A proline sits in one of the helices at this binding site, its nonpolar ring surrounded by side chains from two helices of the binder. The target is a tetracyclin repressor-like C-terminal domain-containing protein from Cytophagales, or possibly one domain of it, and the binder is a 79-residue helical minibinder. Every structure and binding outcome here comes from computation, not measurement.

Target sequence: MRALIKEQPTAGSKLRAVVRFFETYVDSPIIQGGCPILNVAIEADDSNPALREEAAKTLHMIQSSLMHILERGIQMGQLKEGIDTEFYATLIIASLEGGIMMSKVRNSNDDMKKVIRHLEMVISSLER

Starting binder sequence: MEELYKKIKELRKEFKEIAKKNNSPDLEFLIDFVYELKDDRISDAEDDDDELKETLEEVVKDPENLLKFFKLYVKARNQ

Folding the sequences together gives this model.
Amino acid sequence: MRALIKEQPTAGSKLRAVVRFFETYVDSPIIQGGCPILNVAIEADDSNPALREEAAKTLHMIQSSLMHILERGIQMGQLKEGIDTEFYATLIIASLEGGIMMSKVRNSNDDMKKVIRHLEMVISSLER
Amino acid sequence: MEELYKKIKELRKEFKEIAKKNNSPDLEFLIDFVYELKDDRISDAEDDDDELKETLEEVVKDPENLLKFFKLYVKARNQ
């Protein structure tokens, strides 16, 4: 069972729960489909702007949620001051999407495990 | 406030039904992830009634955007 984000006591542990949400990605039928947002980015032609627009809104919603975790962690003194929250939210999302892409292509969780390991090192570097 | 919680639950159920009906485990994963994040936002606001109400309204503010994404995504895959 995955650790629930809302039950984690700190921003750092919440962020770790976020990235570990993808830890079992390869062991489920989800790998066959990939990520819907990434699939839209790669597969949707410019002829389907409505689909691209809705995918972008969904991506924005996810990014904003991660920024909220980071912002609350800074406010509560759990994370270092001066963190560029948009930068790190973008980094986390892009890294996880990259892990999904590589896992799908290789049908293996080895790449995602490396991505998660690196993201946890990044999270540790943000903690006060 | 109870009305907003009920709407969130009903929308989550509708998303999962769309994903299952269309054999879309990628959409099931996405909705589980999105709602994990939304549950955290709600839990984070629960100590302050004004903040909670604002958060719940935000969480449901664009339910049609995500539902619209699901419907368009399924349509594109079915060609």
């Amino acid at each position: 069972m995955r650790a629930l984000i809302k039950e984690q006591p700190t921003a750092g542990s919440k962020l770790r729960a976020v990235v570990r949400f993808f830890e079992t990605y390869v062991d489920s039928p989800i790998i066959q489909g990939g990520c819907p947002i990434l699939n839209v980015a790669i597969e949707a032609d410019d002829s389907n702007p409505a689909l691209r627009e809705e995918a972008a809104k969904t991506l924005h919603m996810i990014q904003s949620s991660l920024m909220h975790i980071l912002e609350r962690g800074i406010q509560m003194g759990q994370l270092k001051e001066g963190i560029d929250t948009e930068f790190y939210a973008t980094l986390i999302i892009a890294s996880l999407e990259g892990g999904i892409m590589m896992s799908k292509v290789r049908n293996s969780n080895d790449d995602m495990k490396k991505v998660i390991r690196h993201l946890e090192m990044v999270i540790s570097s943000l903690e006060r | 406030m109870e009305e907003l919680y009920k709407k969130i639950k009903e929308l989550r159920k509708e998303f999962k039904e769309i994903a299952k009906k269309n054999n879309s485990p990628d959409l099931e994963f996405l909705i589980d992830f999105v709602y994990e994040l939304k549950d955290d936002r709600i839990s984070d606001a629960e100590d302050d009634d004004d903040e909670l109400k604002e958060t719940l309204e935000e969480v449901v503010k664009d339910p049609e955007n995500l539902l619209k994404f699901f419907k368009l995504y399924v349509k594109a895959r079915n060609q």

That proline is the target's Pro36. The binder meets the site with its second and third helices. Each design makes one or two substitutions in the current lead, the best binder so far, which at first is the starting sequence.

F69K reduces predicted target engagement relative to the current lead. Phe69, in the binder's third helix, rests against the target's Pro36, Val40, Leu51, Glu54 and Ala55. Lysine keeps only Glu54, forming a salt bridge but also approaching the like-charged target Lys57. The ion pair seems a poor exchange for a ring covering a largely nonpolar patch.

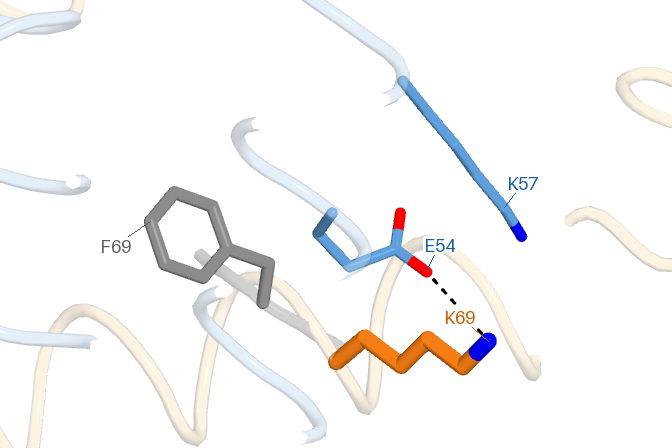
F69K near target Glu54 and Lys57, with the old binder laid onto the new pose, the old side chain gray, the new one orange and target residues blue. Throughout, dashed lines are the polar contacts of just the one model drawn; a bond that most other predictions lack is treated as absent in the text.

With F29L, the modelled binder appears to hold the target about as tightly. Leucine, in the second helix, reaches the same target residues as phenylalanine: Phe21, Phe22, Tyr25 and Ile30. This aromatic cluster apparently does not require an aromatic partner. The lead keeps Phe29.

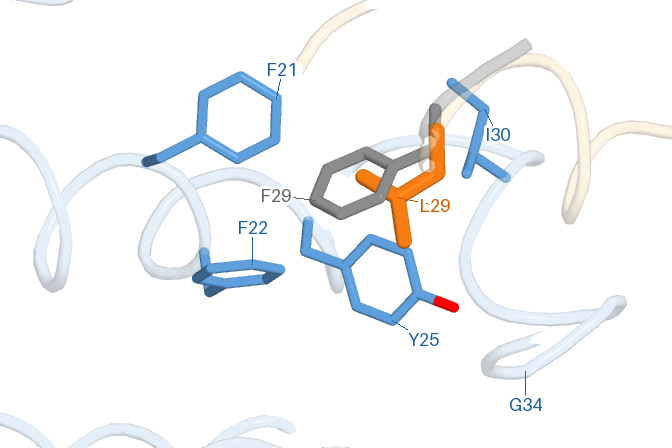
F29L beside target Phe21, Phe22, Tyr25 and Ile30.

Our model suggests that D44I has little effect on recognition of the target. Asp44, farther along the second helix, only grazes the target's His68 and Arg72, and isoleucine only grazes Lys14 and Arg72. Neither makes substantial contact, and the substitution is dropped.

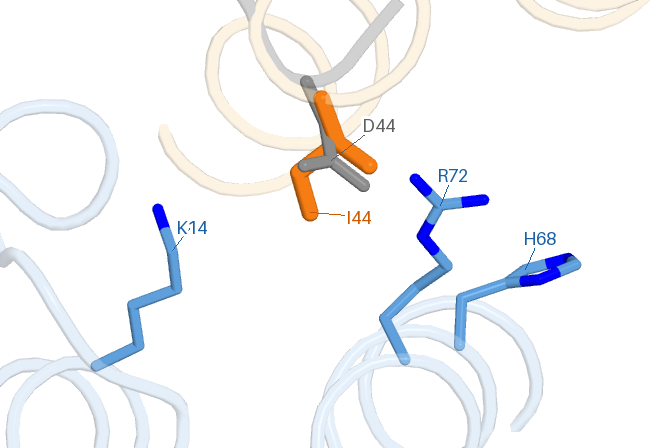
D44I with target Lys14, His68 and Arg72.

The D44W variant's predicted affinity is higher than the current lead's. Where aspartate hardly reaches, tryptophan lies against the target's Lys14, His68 and Arg72, and the binder's Lys38 gains a hydrogen bond to target Ser65. A broad indole ring can stack with histidine and interact favorably with cationic groups, which may explain why it helps where isoleucine does not. This design becomes the current lead.

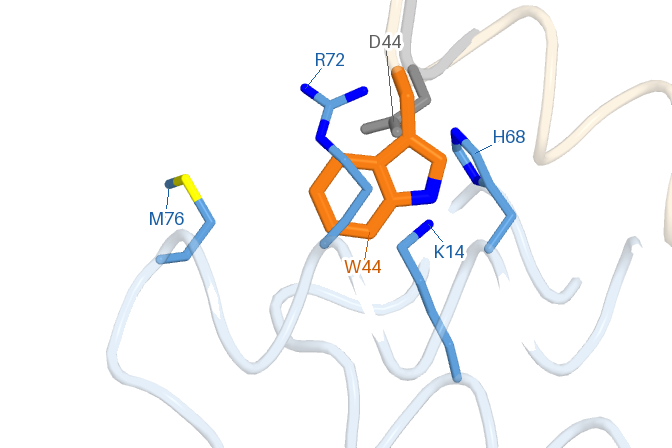
D44W with target Lys14, His68, Arg72 and Met76.

Computed engagement falls with D40F+S43E, both in the second helix. Asp40 contacts the target's Ile5 and Lys6 and forms a salt bridge with Lys14. Phenylalanine instead meets Lys14, Ala17 and Val18, while Glu43, replacing a marginally involved serine, takes over the bridge. The binder's Glu36 also loses its hydrogen bond to the backbone of target Ile5. Weaker anchoring of the target's N-terminal stretch may be the cost, though neither substitution is isolated.

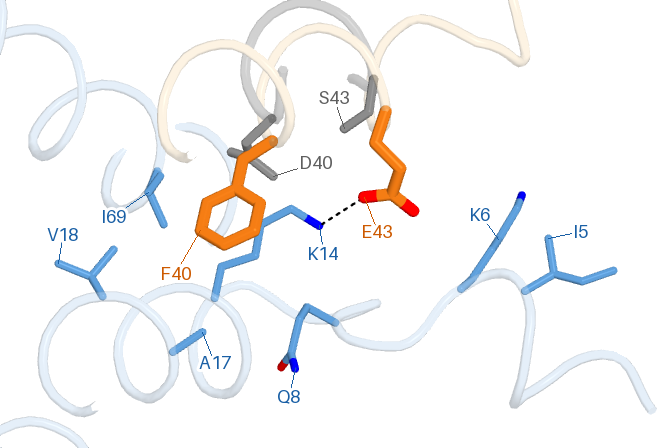
D40F+S43E near target Ile5, Lys6, Lys14, Ala17 and Val18.

With D26G+K38F, predicted binding stays about as tight. Glycine gives up Asp26's close fit against the target's Gly33 and Pro36. Phenylalanine retains Lys38's contact with target Met61 but cannot hydrogen-bond to Ser65. These second-helix interactions look dispensable, unless the two changes offset each other. The lead is unchanged.

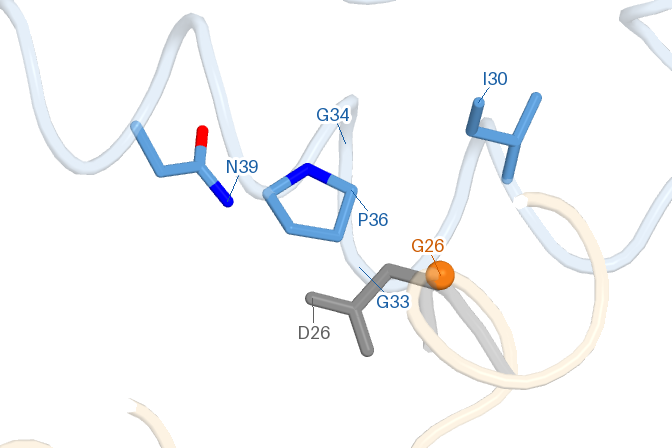
D26G near target Ile30, Gly33, Gly34 and Pro36.

The model suggests that F29I leaves recognition much the same. Isoleucine loses the target's Phe22 but keeps Phe21, Tyr25 and Ile30. As with leucine, a bulky hydrophobic side chain seems sufficient, and Phe29 stays.

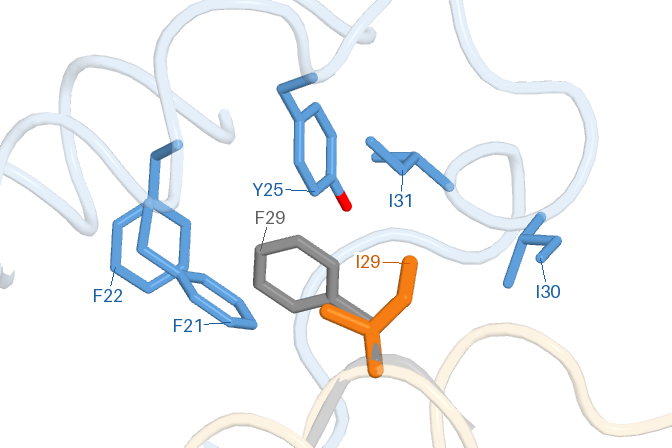
F29I beside target Phe21, Phe22, Tyr25 and Ile30.

Expected affinity is lower for E36M+R77M. The binder's Glu36, in the second helix, touches the target's Leu4 and Phe21 and hydrogen-bonds to the backbone of Ile5. Methionine lies against Ile5 and Phe21 without that bond. In the third helix, Met77 reaches target Val40 and Glu43, where arginine has no lasting contact. The lost bond is a plausible cause, but the pair cannot establish it.

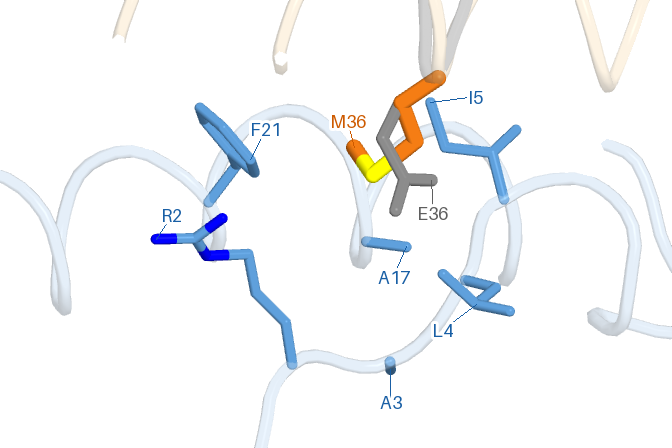
E36M near target Leu4, Ile5 and Phe21.

E36K alone also reduces predicted engagement. Lysine preserves the contacts with target Leu4 and Phe21 but cannot accept a hydrogen bond from a backbone amide. Both replacements at this position lose the bond to Ile5, which suggests that glutamate's acceptor oxygens matter. The lead retains Glu36.

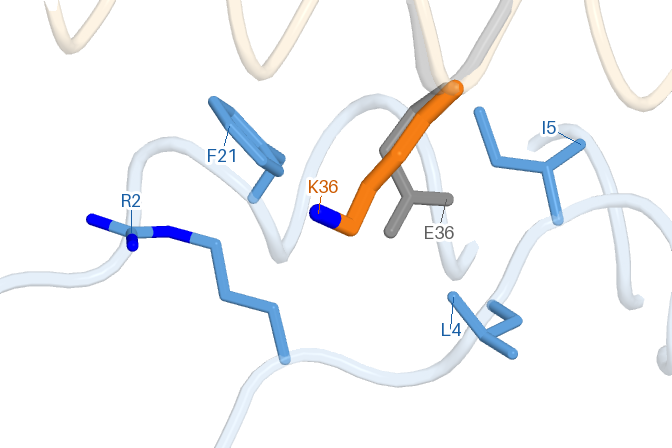
E36K near target Arg2, Leu4, Ile5 and Phe21.

With L72F+Y73W, the binder is predicted to bind less tightly. At these third-helix positions, phenylalanine touches the same target residues as leucine: Ala50, Leu51 and Glu54. Tryptophan still reaches target Val40 and adds Leu51, but gives up tyrosine's contact with Pro36 and its hydrogen bond to Asn39. Those losses are the more visible explanation, although either larger side chain could be responsible.

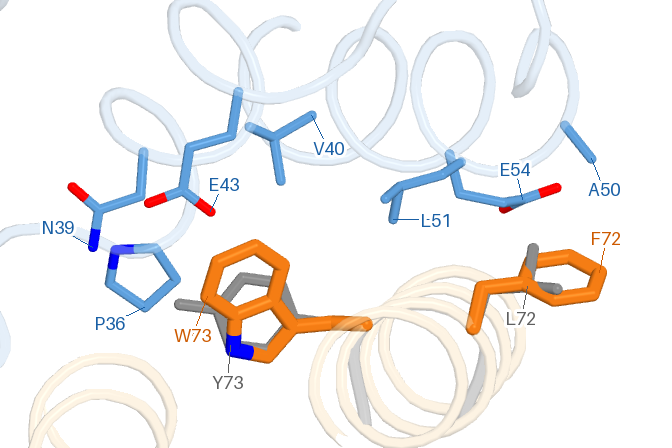
L72F+Y73W with target Pro36, Asn39, Val40, Ala50, Leu51 and Glu54.

Our model suggests that D26G+W44D hinders recognition. Gly26 only brushes the target's Gly34 and Pro36, and the restored Asp44 surrenders tryptophan's close contact with Lys14, His68 and Arg72. The binder's Lys38 and Arg41 also lose hydrogen bonds to target Ser65 and His68. Since D26G is tolerated alongside K38F, and D44W helps on its own, removing the indole is the likelier cause.

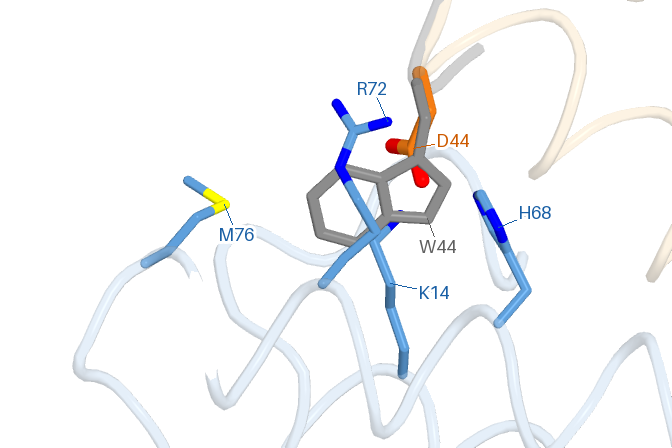
W44D with target Lys14, His68, Arg72 and Met76.

Predicted affinity rises with F15L+V34S. Position 15, in the binder's first helix, has no persistent target contact as either residue. In the second helix, Val34 leans on the target's Met61, whereas serine scarcely reaches it, and the binder's Leu30 gains contact with target Thr58. The contacts do not readily explain the gain, and neither substitution can take the credit alone. Both pass into the new lead.

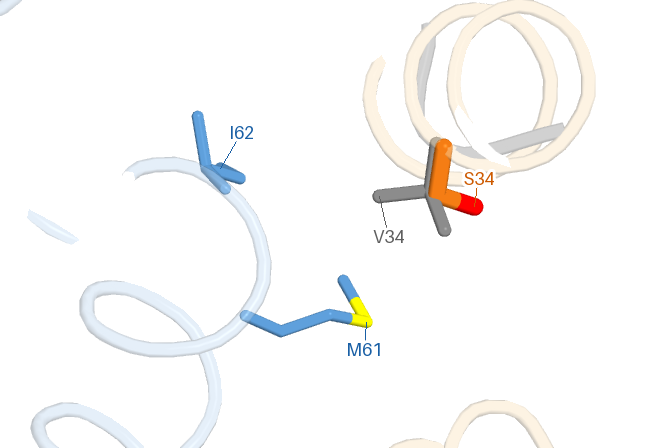
V34S near target Met61 and Ile62.

Modelled engagement is reduced by D40F+A76H. This time Phe40 keeps aspartate's target neighbors, Ile5, Lys6 and Lys14, and adds His68 and Ile69, but the salt bridge is gone. In the third helix, histidine reaches farther than alanine, contacting target Leu51 and hydrogen-bonding to Glu43. More contact evidently need not help. Both designs containing D40F fare worse, which points toward keeping aspartate without proving it.

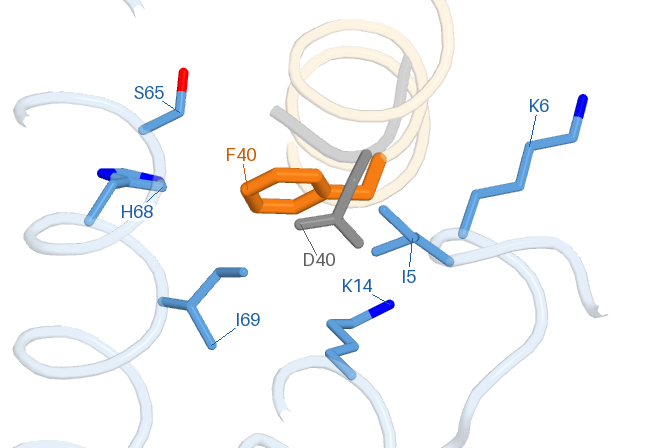
D40F with target Ile5, Lys6, Lys14, His68 and Ile69.

With R41Y, computed binding is about as tight as the current lead's. Arg41, in the second helix, lies against the target's His68 and hydrogen-bonds to it. Tyrosine keeps the contact without the bond, so that bond seems replaceable. Arg41 remains.

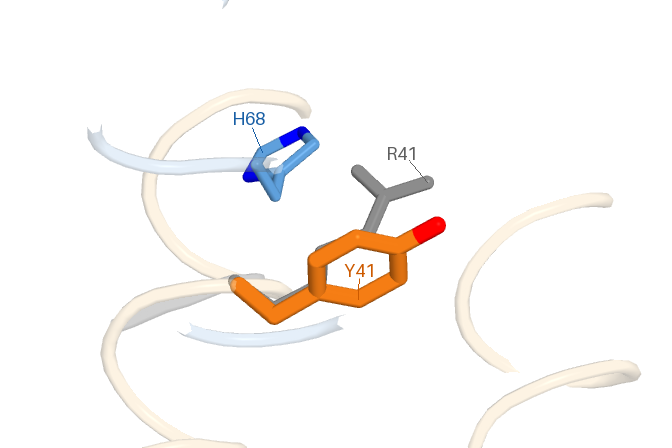
R41Y beside target His68.

The model suggests that R77Y hardly affects recognition. Unlike the disengaged arginine, tyrosine hydrogen-bonds to the target's Glu43 and the backbone of Asn39. At this edge of the interface, such bonds may merely replace bonds to water. The substitution is not kept.

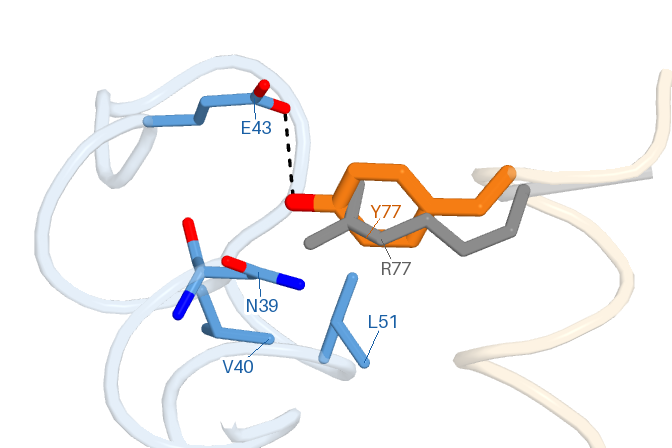
R77Y near target Asn39, Val40, Glu43 and Leu51.

The F33W+E51Y variant's predicted affinity is far lower. Phe33, in the second helix, nestles among the target's Val18, Phe21, Phe22 and Ile62, while tryptophan retains only Val18 and Phe22. In the third helix, tyrosine abolishes Glu51's salt bridge with target Arg72 and barely reaches that residue. An oversized ring in a hydrophobic pocket, the lost ion pair or both could account for the large drop.

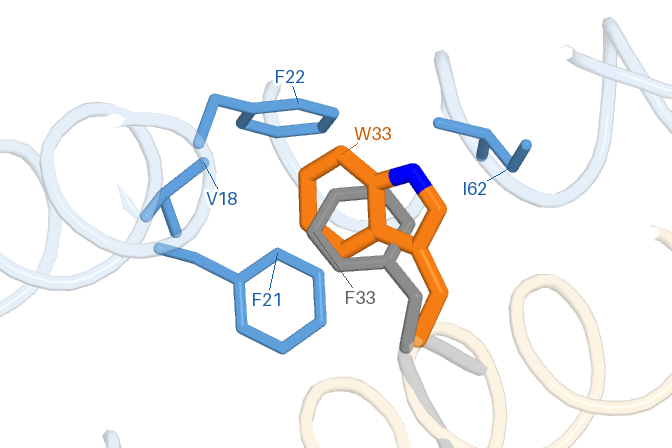
F33W among target Val18, Phe21, Phe22 and Ile62.

The best design overall is therefore F15L+V34S+D44W, which has a confidently modelled interface and is predicted to bind better than the starting binder.

Final binder sequence: MEELYKKIKELRKELKEIAKKNNSPDLEFLIDFSYELKDDRISWAEDDDDELKETLEEVVKDPENLLKFFKLYVKARNQ

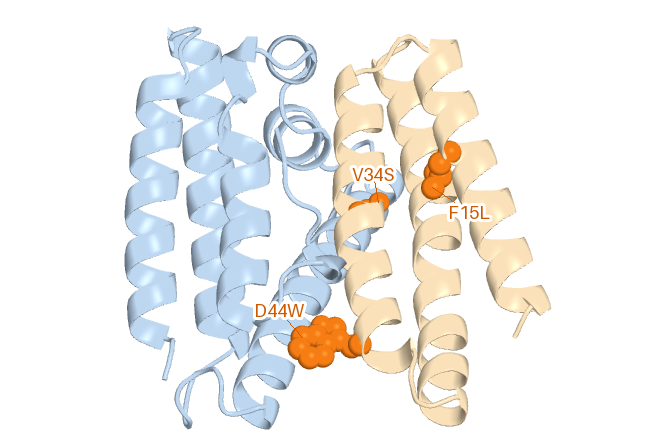
The whole final complex, with the target pale blue, the binder pale orange and the side chains that differ from the start as orange spheres.

Against this target, the predictions favor a hydrophobic center flanked by well-placed polar contacts. Binder Phe69 covers the patch around target Pro36 and Val40, and tryptophan at position 44 spans target Lys14, His68 and Arg72. Binder Glu36 supplies an acceptor for the backbone of target Ile5. Evidence from paired substitutions also favors keeping the binder's Phe33 in its hydrophobic pocket, Leu72 against target Leu51, Tyr73 bonded to target Asn39, and the acidic Asp40 and Glu51 opposite target Lys14 and Arg72. Leu15 and Ser34 are favored as a pair.

Binder position 29 accepts phenylalanine, leucine or isoleucine, and positions 41 and 77 tolerate tyrosine without gain. The predictions argue against lysine at 36 or 69, against returning 44 to aspartate and, less certainly, against larger rings at 33 and 73 or aromatic replacements for the salt-bridging acids.